The target is holo-[acyl-carrier-protein] synthase from Clostridia, possibly a single domain of it: MIKGLGCDVCAISRMQKALEDSRFTDRFFTEYERGYIGARKNAAQTAAGIFAAKEAFVKALGTGFGPLGTRDIGIRHNEKGAPYYETTEKMLSAMAEAGAIRALLSVSHDGDTAMAVCILDDGA

The starting binder is this 90-residue miniprotein: RLVRRLRRALRAGNFASAKRRFYRRFRRLVEEFDDEDLSSSFRRFFWWFDAFYDDDDDDDDNDDLVEVIVEVFEEFLDELAAARRRRRRR

Predicted structure:
Amino acid sequence: MIKGLGCDVCAISRMQKALEDSRFTDRFFTEYERGYIGARKNAAQTAAGIFAAKEAFVKALGTGFGPLGTRDIGIRHNEKGAPYYETTEKMLSAMAEAGAIRALLSVSHDGDTAMAVCILDDGA
Amino acid sequence: RLVRRLRRALRAGNFASAKRRFYRRFRRLVEEFDDEDLSSSFRRFFWWFDAFYDDDDDDDDNDDLVEVIVEVFEEFLDELAAARRRRRRR
């Protein structure tokens, strides 16, 4: 059963400006994410998608002000390039409070906008 | 007003103080509204704020980064106005 749904967007041009500052990338993204972003030809688009994915996750939890920082929510990409959440212990704990054991992710972009959708599910 | 106050504080290098002041000012209000869009906008504002500035670090002001933080704050204020309208319509 679906336990949560979140959707959010991130402006790619704003992310482009932010990526010019290495302190931003060090503080906002995990080490894995920084490496992945740095390997992409469109780094700003990729990073905006990751940002939106982190936002969508917290929105799906419905807590607004939860204790999760941006680096506590990990995003990885499989061999086909599809993004997914790398669920950490902190993420699993927050999901359990919502009654969920699984987080699903989809990311798209169009123009200057990256969008992400998160569905929290109880596995049933 | 609030936007000018935030911009001025950030340009003066008072990031930690501004962060605490603006967080305290709005946290309770946002909680009382219990509105997901407003809460998301508030969280987003502080995610950008924290990403550029750390409580333990002092940085030189950066006009471009200050304007990113200010821009996101303006989006929060717009969402607050929208949340107030949603309450009145119901």

The site is mostly helical. The target offers nonpolar side chains, including F24, F28, F51, V58 and the loop residue F65, among charged ones such as D8, R14, R23, R27 and E55. The binder meets them mainly with its third helix, the following acidic loop and its fourth helix.

Every structure and binding effect here is computed, not measured. Each step alters the parent sequence, meaning the best design so far, and substitutions always refer to the binder.

## Step 1: W48→D and D59→Q

The binder's W48, in helix 3, lies against target R14, A18, F24 and F51, while its loop residue D59 forms a salt bridge with target R23. Do W48→D and D59→Q improve predicted binding?

No, the prediction is a large regression, with no reliable pose. Putting a carboxylate in a mostly nonpolar patch is probably costly, but the pair does not separate the two effects.

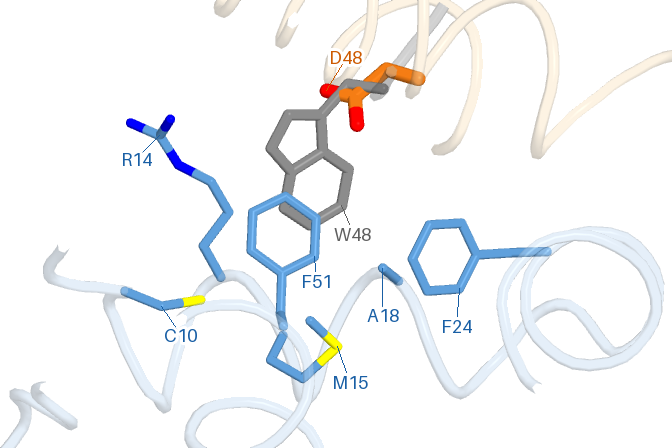
W48→D beside target R14, A18, F24 and F51, with the old side chain gray, the new one orange and target residues blue. Each close-up shows one of several predicted models, with close polar atoms joined by dashes; only those that persist from model to model count as bonds in the text.

## Step 2: W48→R and D54→G

Here W48→R replaces the same tryptophan, and D54→G removes a loop aspartate paired with target R27. Is the binder likely to become stickier?

No, it is predicted to be far less sticky, and its placement becomes uncertain. Arginine may be a poor fit beside the target's phenylalanines and positive R14, though either substitution could contribute.

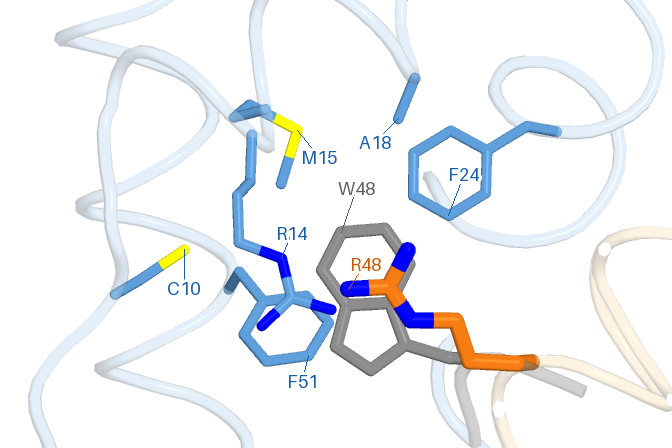
W48→R with target R14, A18, F24 and F51.

## Step 3: W48→H

If the parent acquires only W48→H, leaving a smaller ring to face target R14, A18, F24 and F51, which way would binding move?

Sharply downward, the prediction says, again without a dependable pose. All three replacements are more polar than tryptophan, suggesting that this patch needs a broad hydrophobic surface.

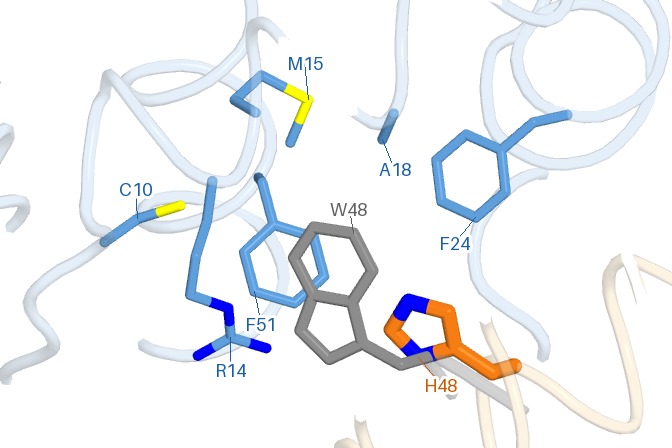
W48→H with target R14, A18, F24 and F51.

## Step 4: R44→H and D59→Y

The binder's R44, in helix 3, forms salt bridges with target D8 and E55, and its D59 pairs with target R23. Are R44→H and D59→Y an improvement?

No, predicted binding is neither better nor worse. H44 hydrogen-bonds to target D8 and rests against F51 and E55, while Y59 leans on target R23. These contacts may offset the lost charge pairs.

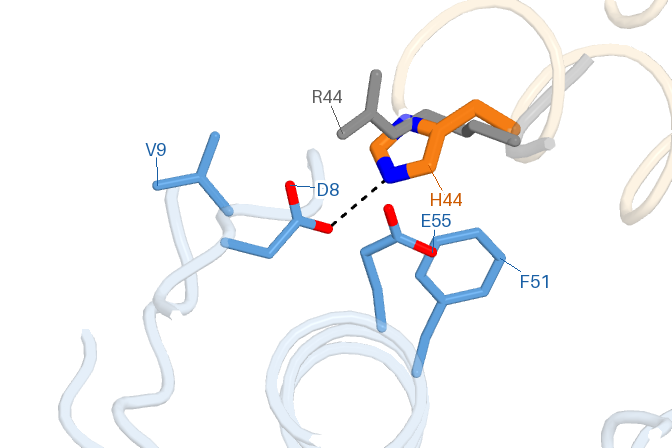
R44→H with target D8, V9, F51 and E55.

## Step 5: R43→K

In helix 3, R43 pairs with target E55, touches V58 and hydrogen-bonds to the backbone of G64. Is R43→K likely to make the binder stickier?

No, less sticky by prediction. The binder takes a different pose, where K43 has no lasting target contact. Charge alone seems insufficient: arginine's branched tip can probably engage both acid and backbone in a way lysine cannot.

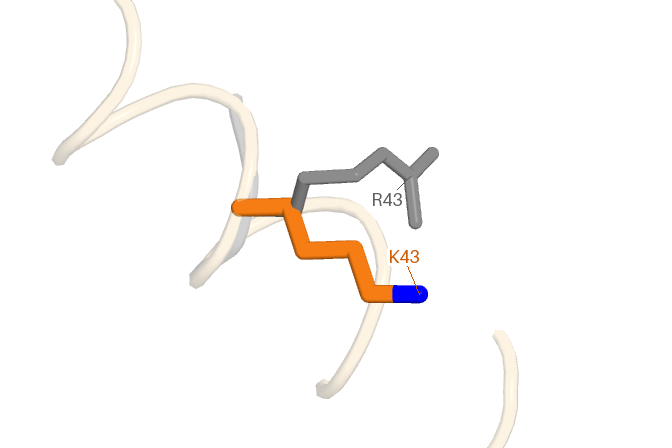
R43→K, with the old binder overlaid on the new pose and no target residue near enough to draw.

## Step 6: E75→Y

E75, in helix 4, forms a salt bridge with target R14. Where would binding go with E75→Y?

Far downward, according to the model, which cannot place the binder with confidence. Losing the acid, adding a bulky ring, or both may unsettle this edge of the interface.

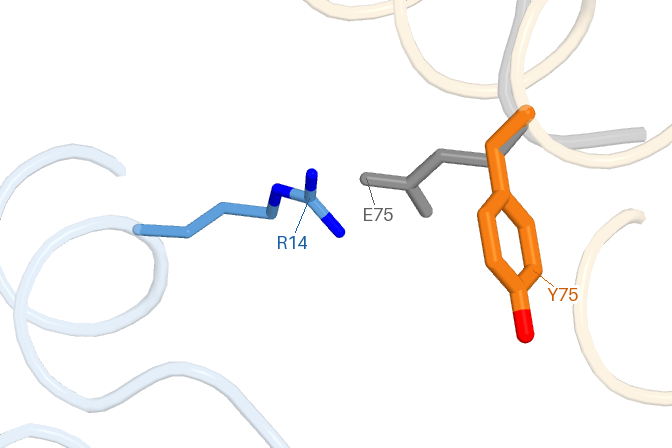
E75→Y near target R14, with the variant overlaid on the parent's pose.

## Step 7: D64→E

D64, also in helix 4, has no persistent contact with the target. Does D64→E improve binding?

No, computed binding is about the same. The longer acid comes close to target E20, a like charge, apparently at little cost.

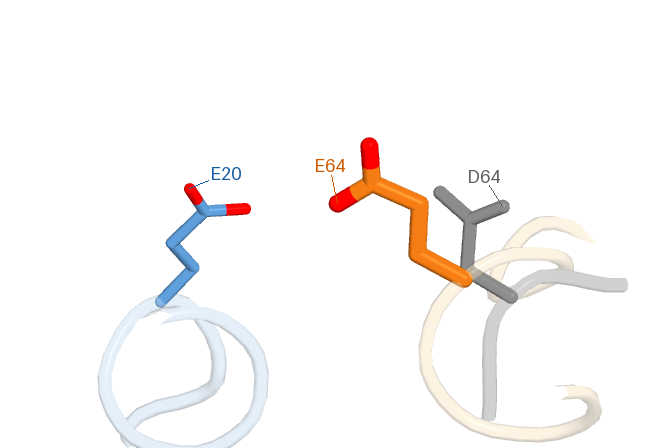
D64→E near target E20.

## Step 8: F52→V

The binder's F52, in helix 3, sits against target A18 and F24. Would F52→V make it stickier?

No, predicted stickiness is essentially unchanged. V52 only grazes target R23, while binder W48 gains contact with target M15 and binder S40 leaves target K59. The ring at 52 appears dispensable.

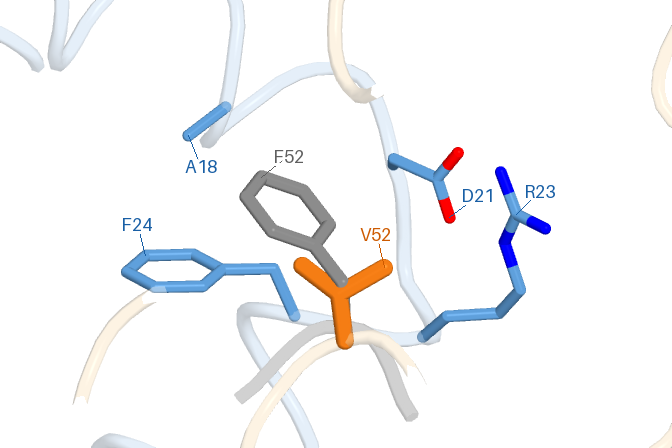
F52→V with target A18, D21, R23 and F24.

## Step 9: D59→Y

Suppose D59→Y alone replaces the loop aspartate paired with target R23. Which way would binding move?

Probably nowhere; the prediction stays flat. The pose shifts and Y59 finds no steady partner. As step 4 suggested, this salt bridge seems optional.

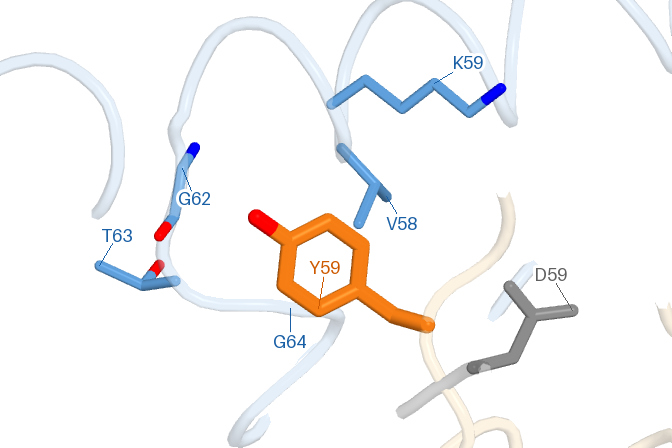
D59→Y, with the old binder overlaid on the new pose and target V58, K59, G62, T63 and G64 drawn.

## Step 10: A51→F and L65→H

A51 in helix 3 touches target F24 and F28, and L65 in helix 4 touches target D21. Do A51→F and L65→H improve binding?

No, it is predicted to be no better or worse, although the pose is different. The binder's new F51 meets target R14, M15, A18 and F24, much of the patch W48 occupied. Its H65 touches target F28 and hydrogen-bonds to E55. The new arrangement may simply trade one set of contacts for another.

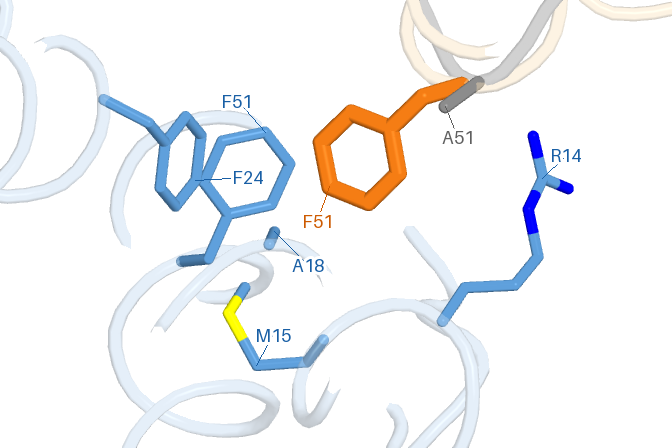
A51→F with target R14, M15, A18, F24 and F51, the old binder overlaid on the new pose.

## Step 11: L65→Y

Is L65→Y, at the leucine resting on target D21, likely to make the binder stickier?

No, the model expects little change. Y65 reaches target K17 as well as D21, and binder E36, W48 and D64 pick up contacts too. Extra contacts evidently need not improve the prediction.

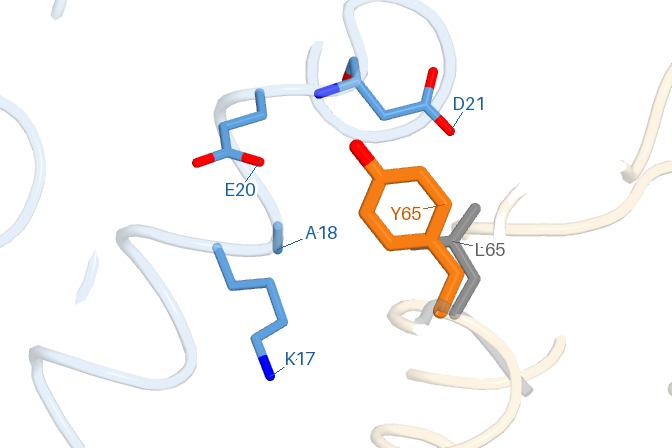
L65→Y with target K17, A18, E20 and D21.

## Step 12: A51→L

If A51→L enlarges the alanine facing target F24 and F28, where would binding go?

Downward in the prediction, with no trustworthy pose. Space here is probably tight, which would also fit step 10, where phenylalanine appeared in a rearranged complex.

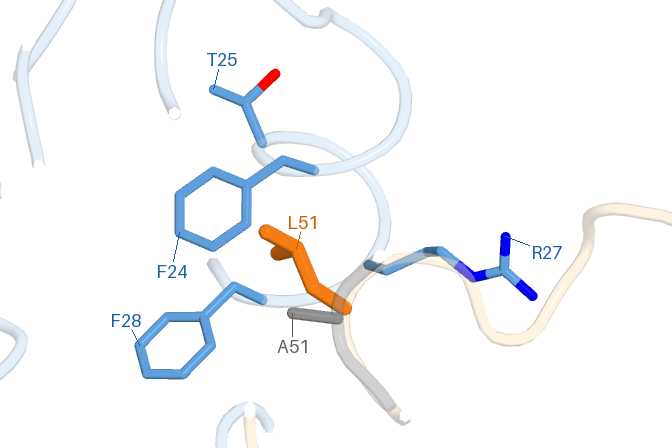
A51→L near target F24, T25, R27 and F28, with the variant overlaid on the parent's pose.

## Step 13: D54→E

The loop residue D54 pairs with target R27. Is D54→E an improvement?

No, modelled binding holds level. E54 keeps the salt bridge and also lies against that arginine, so the extra length seems to matter little.

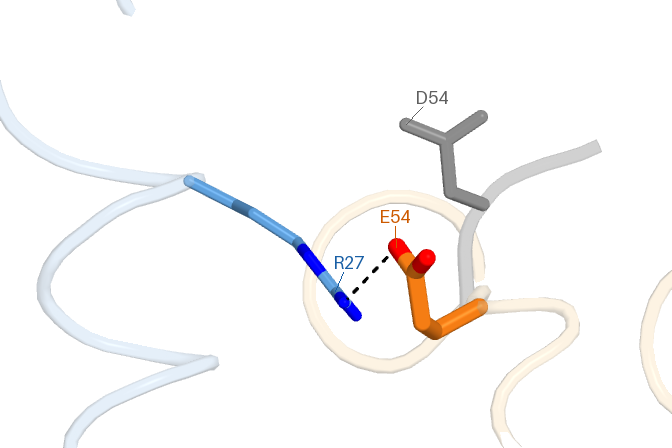
D54→E with target R27.

## Step 14: F42→Q

F42, in helix 3, rests on target F65. Would F42→Q make the binder stickier?

No, far less sticky by prediction, and no pose is convincing. A polar amide probably cannot replace the hydrophobic contact between two rings.

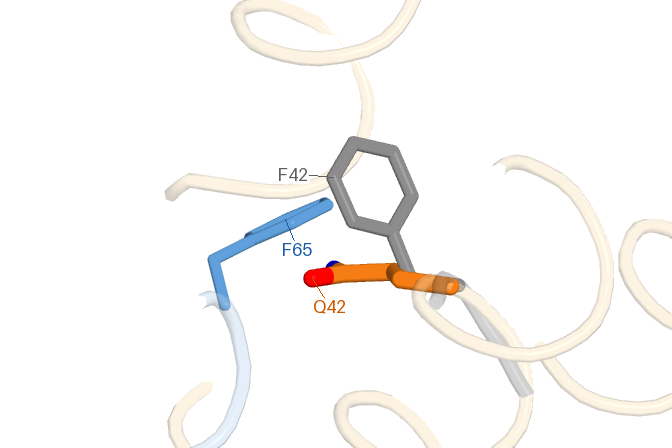
F42→Q with target F65.

## Step 15: R44→K

Which way would binding move with R44→K, at the arginine bridging target D8 and E55?

Upward, the model predicts, and this variant becomes the parent. K44 keeps the salt bridge to target D8 and lies against F51 and E55. Binder S40 now hydrogen-bonds to target E55, W48 reaches target M15, and W47 gains target F51 while losing I73. Lysine may let its neighbors settle while retaining the charge that histidine largely lacks.

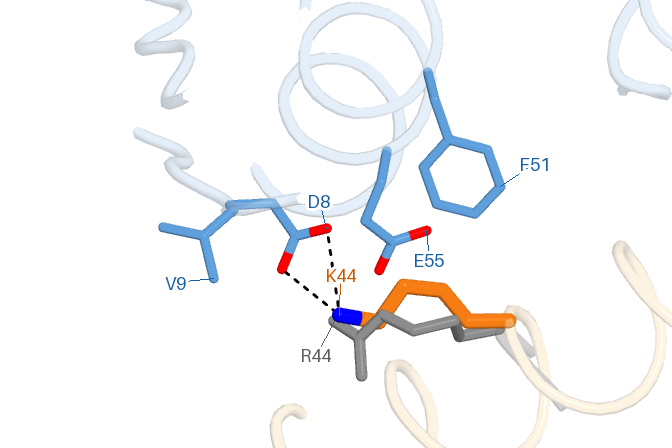
R44→K with target D8, V9, F51 and E55.

## Step 16: D59→E

In the new parent, D59 has no steady target contact. Does D59→E improve binding?

No, predicted binding stays about level. E59 reaches target R23 and forms a salt bridge, again suggesting that this pairing counts for little.

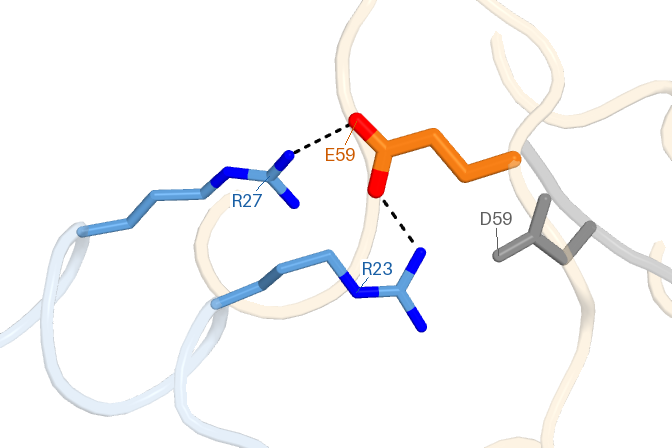
D59→E with target R23 and R27, the old binder overlaid on the new pose.

## Step 17: D54→G

The binder's D54 touches target R27 and pairs with its charge. Is D54→G alone likely to make the binder stickier?

Yes, it is predicted to be stickier, and the substitution is carried forward. G54 only brushes target R27. Binder W48 exchanges target A18 for C10, while binder D57 and V68 lose contacts with target R27 and K17, respectively. The contacts do not explain the gain; glycine may let the loop bend more comfortably than either acid does. This also points to W48→R as the likely problem in step 2.

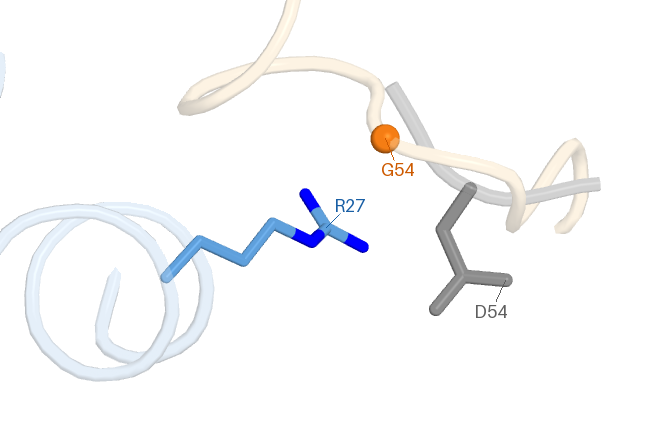
D54→G with target R27.

## Step 18: F22→I and D59→E

Neither F22, in helix 2, nor D59 has a lasting target contact. With F22→I and D59→E together, where would binding go?

Upward by prediction, so both are kept. Neither new residue contacts the target steadily, and binder E36 loses a hydrogen bond to the backbone of target G64, leaving the gain unexplained. D59→E was neutral in an earlier parent, but neither substitution is tested alone in this one.

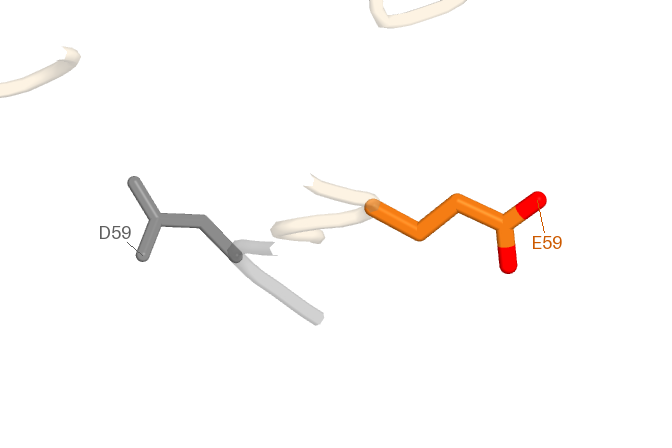
D59→E, with the old binder overlaid on the new pose and no target residue within drawing range.

## The final design

The best design carries F22→I, R44→K, D54→G and D59→E. It is predicted to bind far better than the starting sequence, with a confidently modelled interface: RLVRRLRRALRAGNFASAKRRIYRRFRRLVEEFDDEDLSSSFRKFFWWFDAFYGDDDDEDDNDDLVEVIVEVFEEFLDELAAARRRRRRR

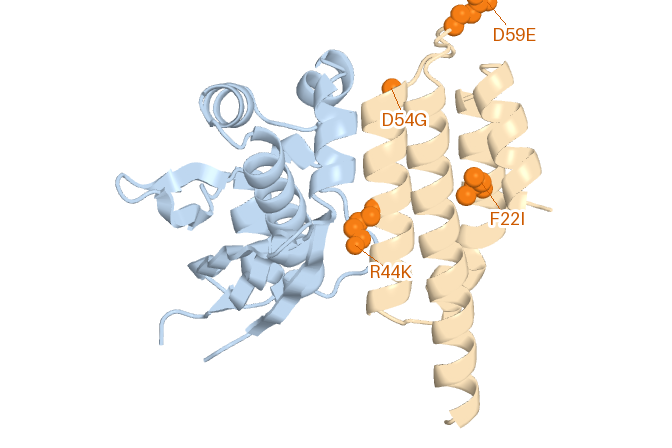
The final complex, with the target pale blue, the binder pale orange and side chains that differ from the start as orange spheres.

## What this target wants

The predictions favor large aromatic side chains on the binder's third helix: W48 against target C10, R14, M15, F24 and F51, and F42 against target F65. W47 also makes broad contact, though it is never varied. Small A51 suits the space by target F24 and F28.

Among the charged positions, they favor arginine at 43 for target E55 and the G64 backbone, lysine at 44 for target D8, and glutamate at 75 for target R14. In the loop, glycine at 54 fares better than an acid. Binder positions 52, 59, 64 and 65 appear more forgiving.

The predictions argue against polar replacements at 42 or 48, lysine at 43, leucine at 51 and tyrosine at 75. They also give little reason to add loop salt bridges for their own sake.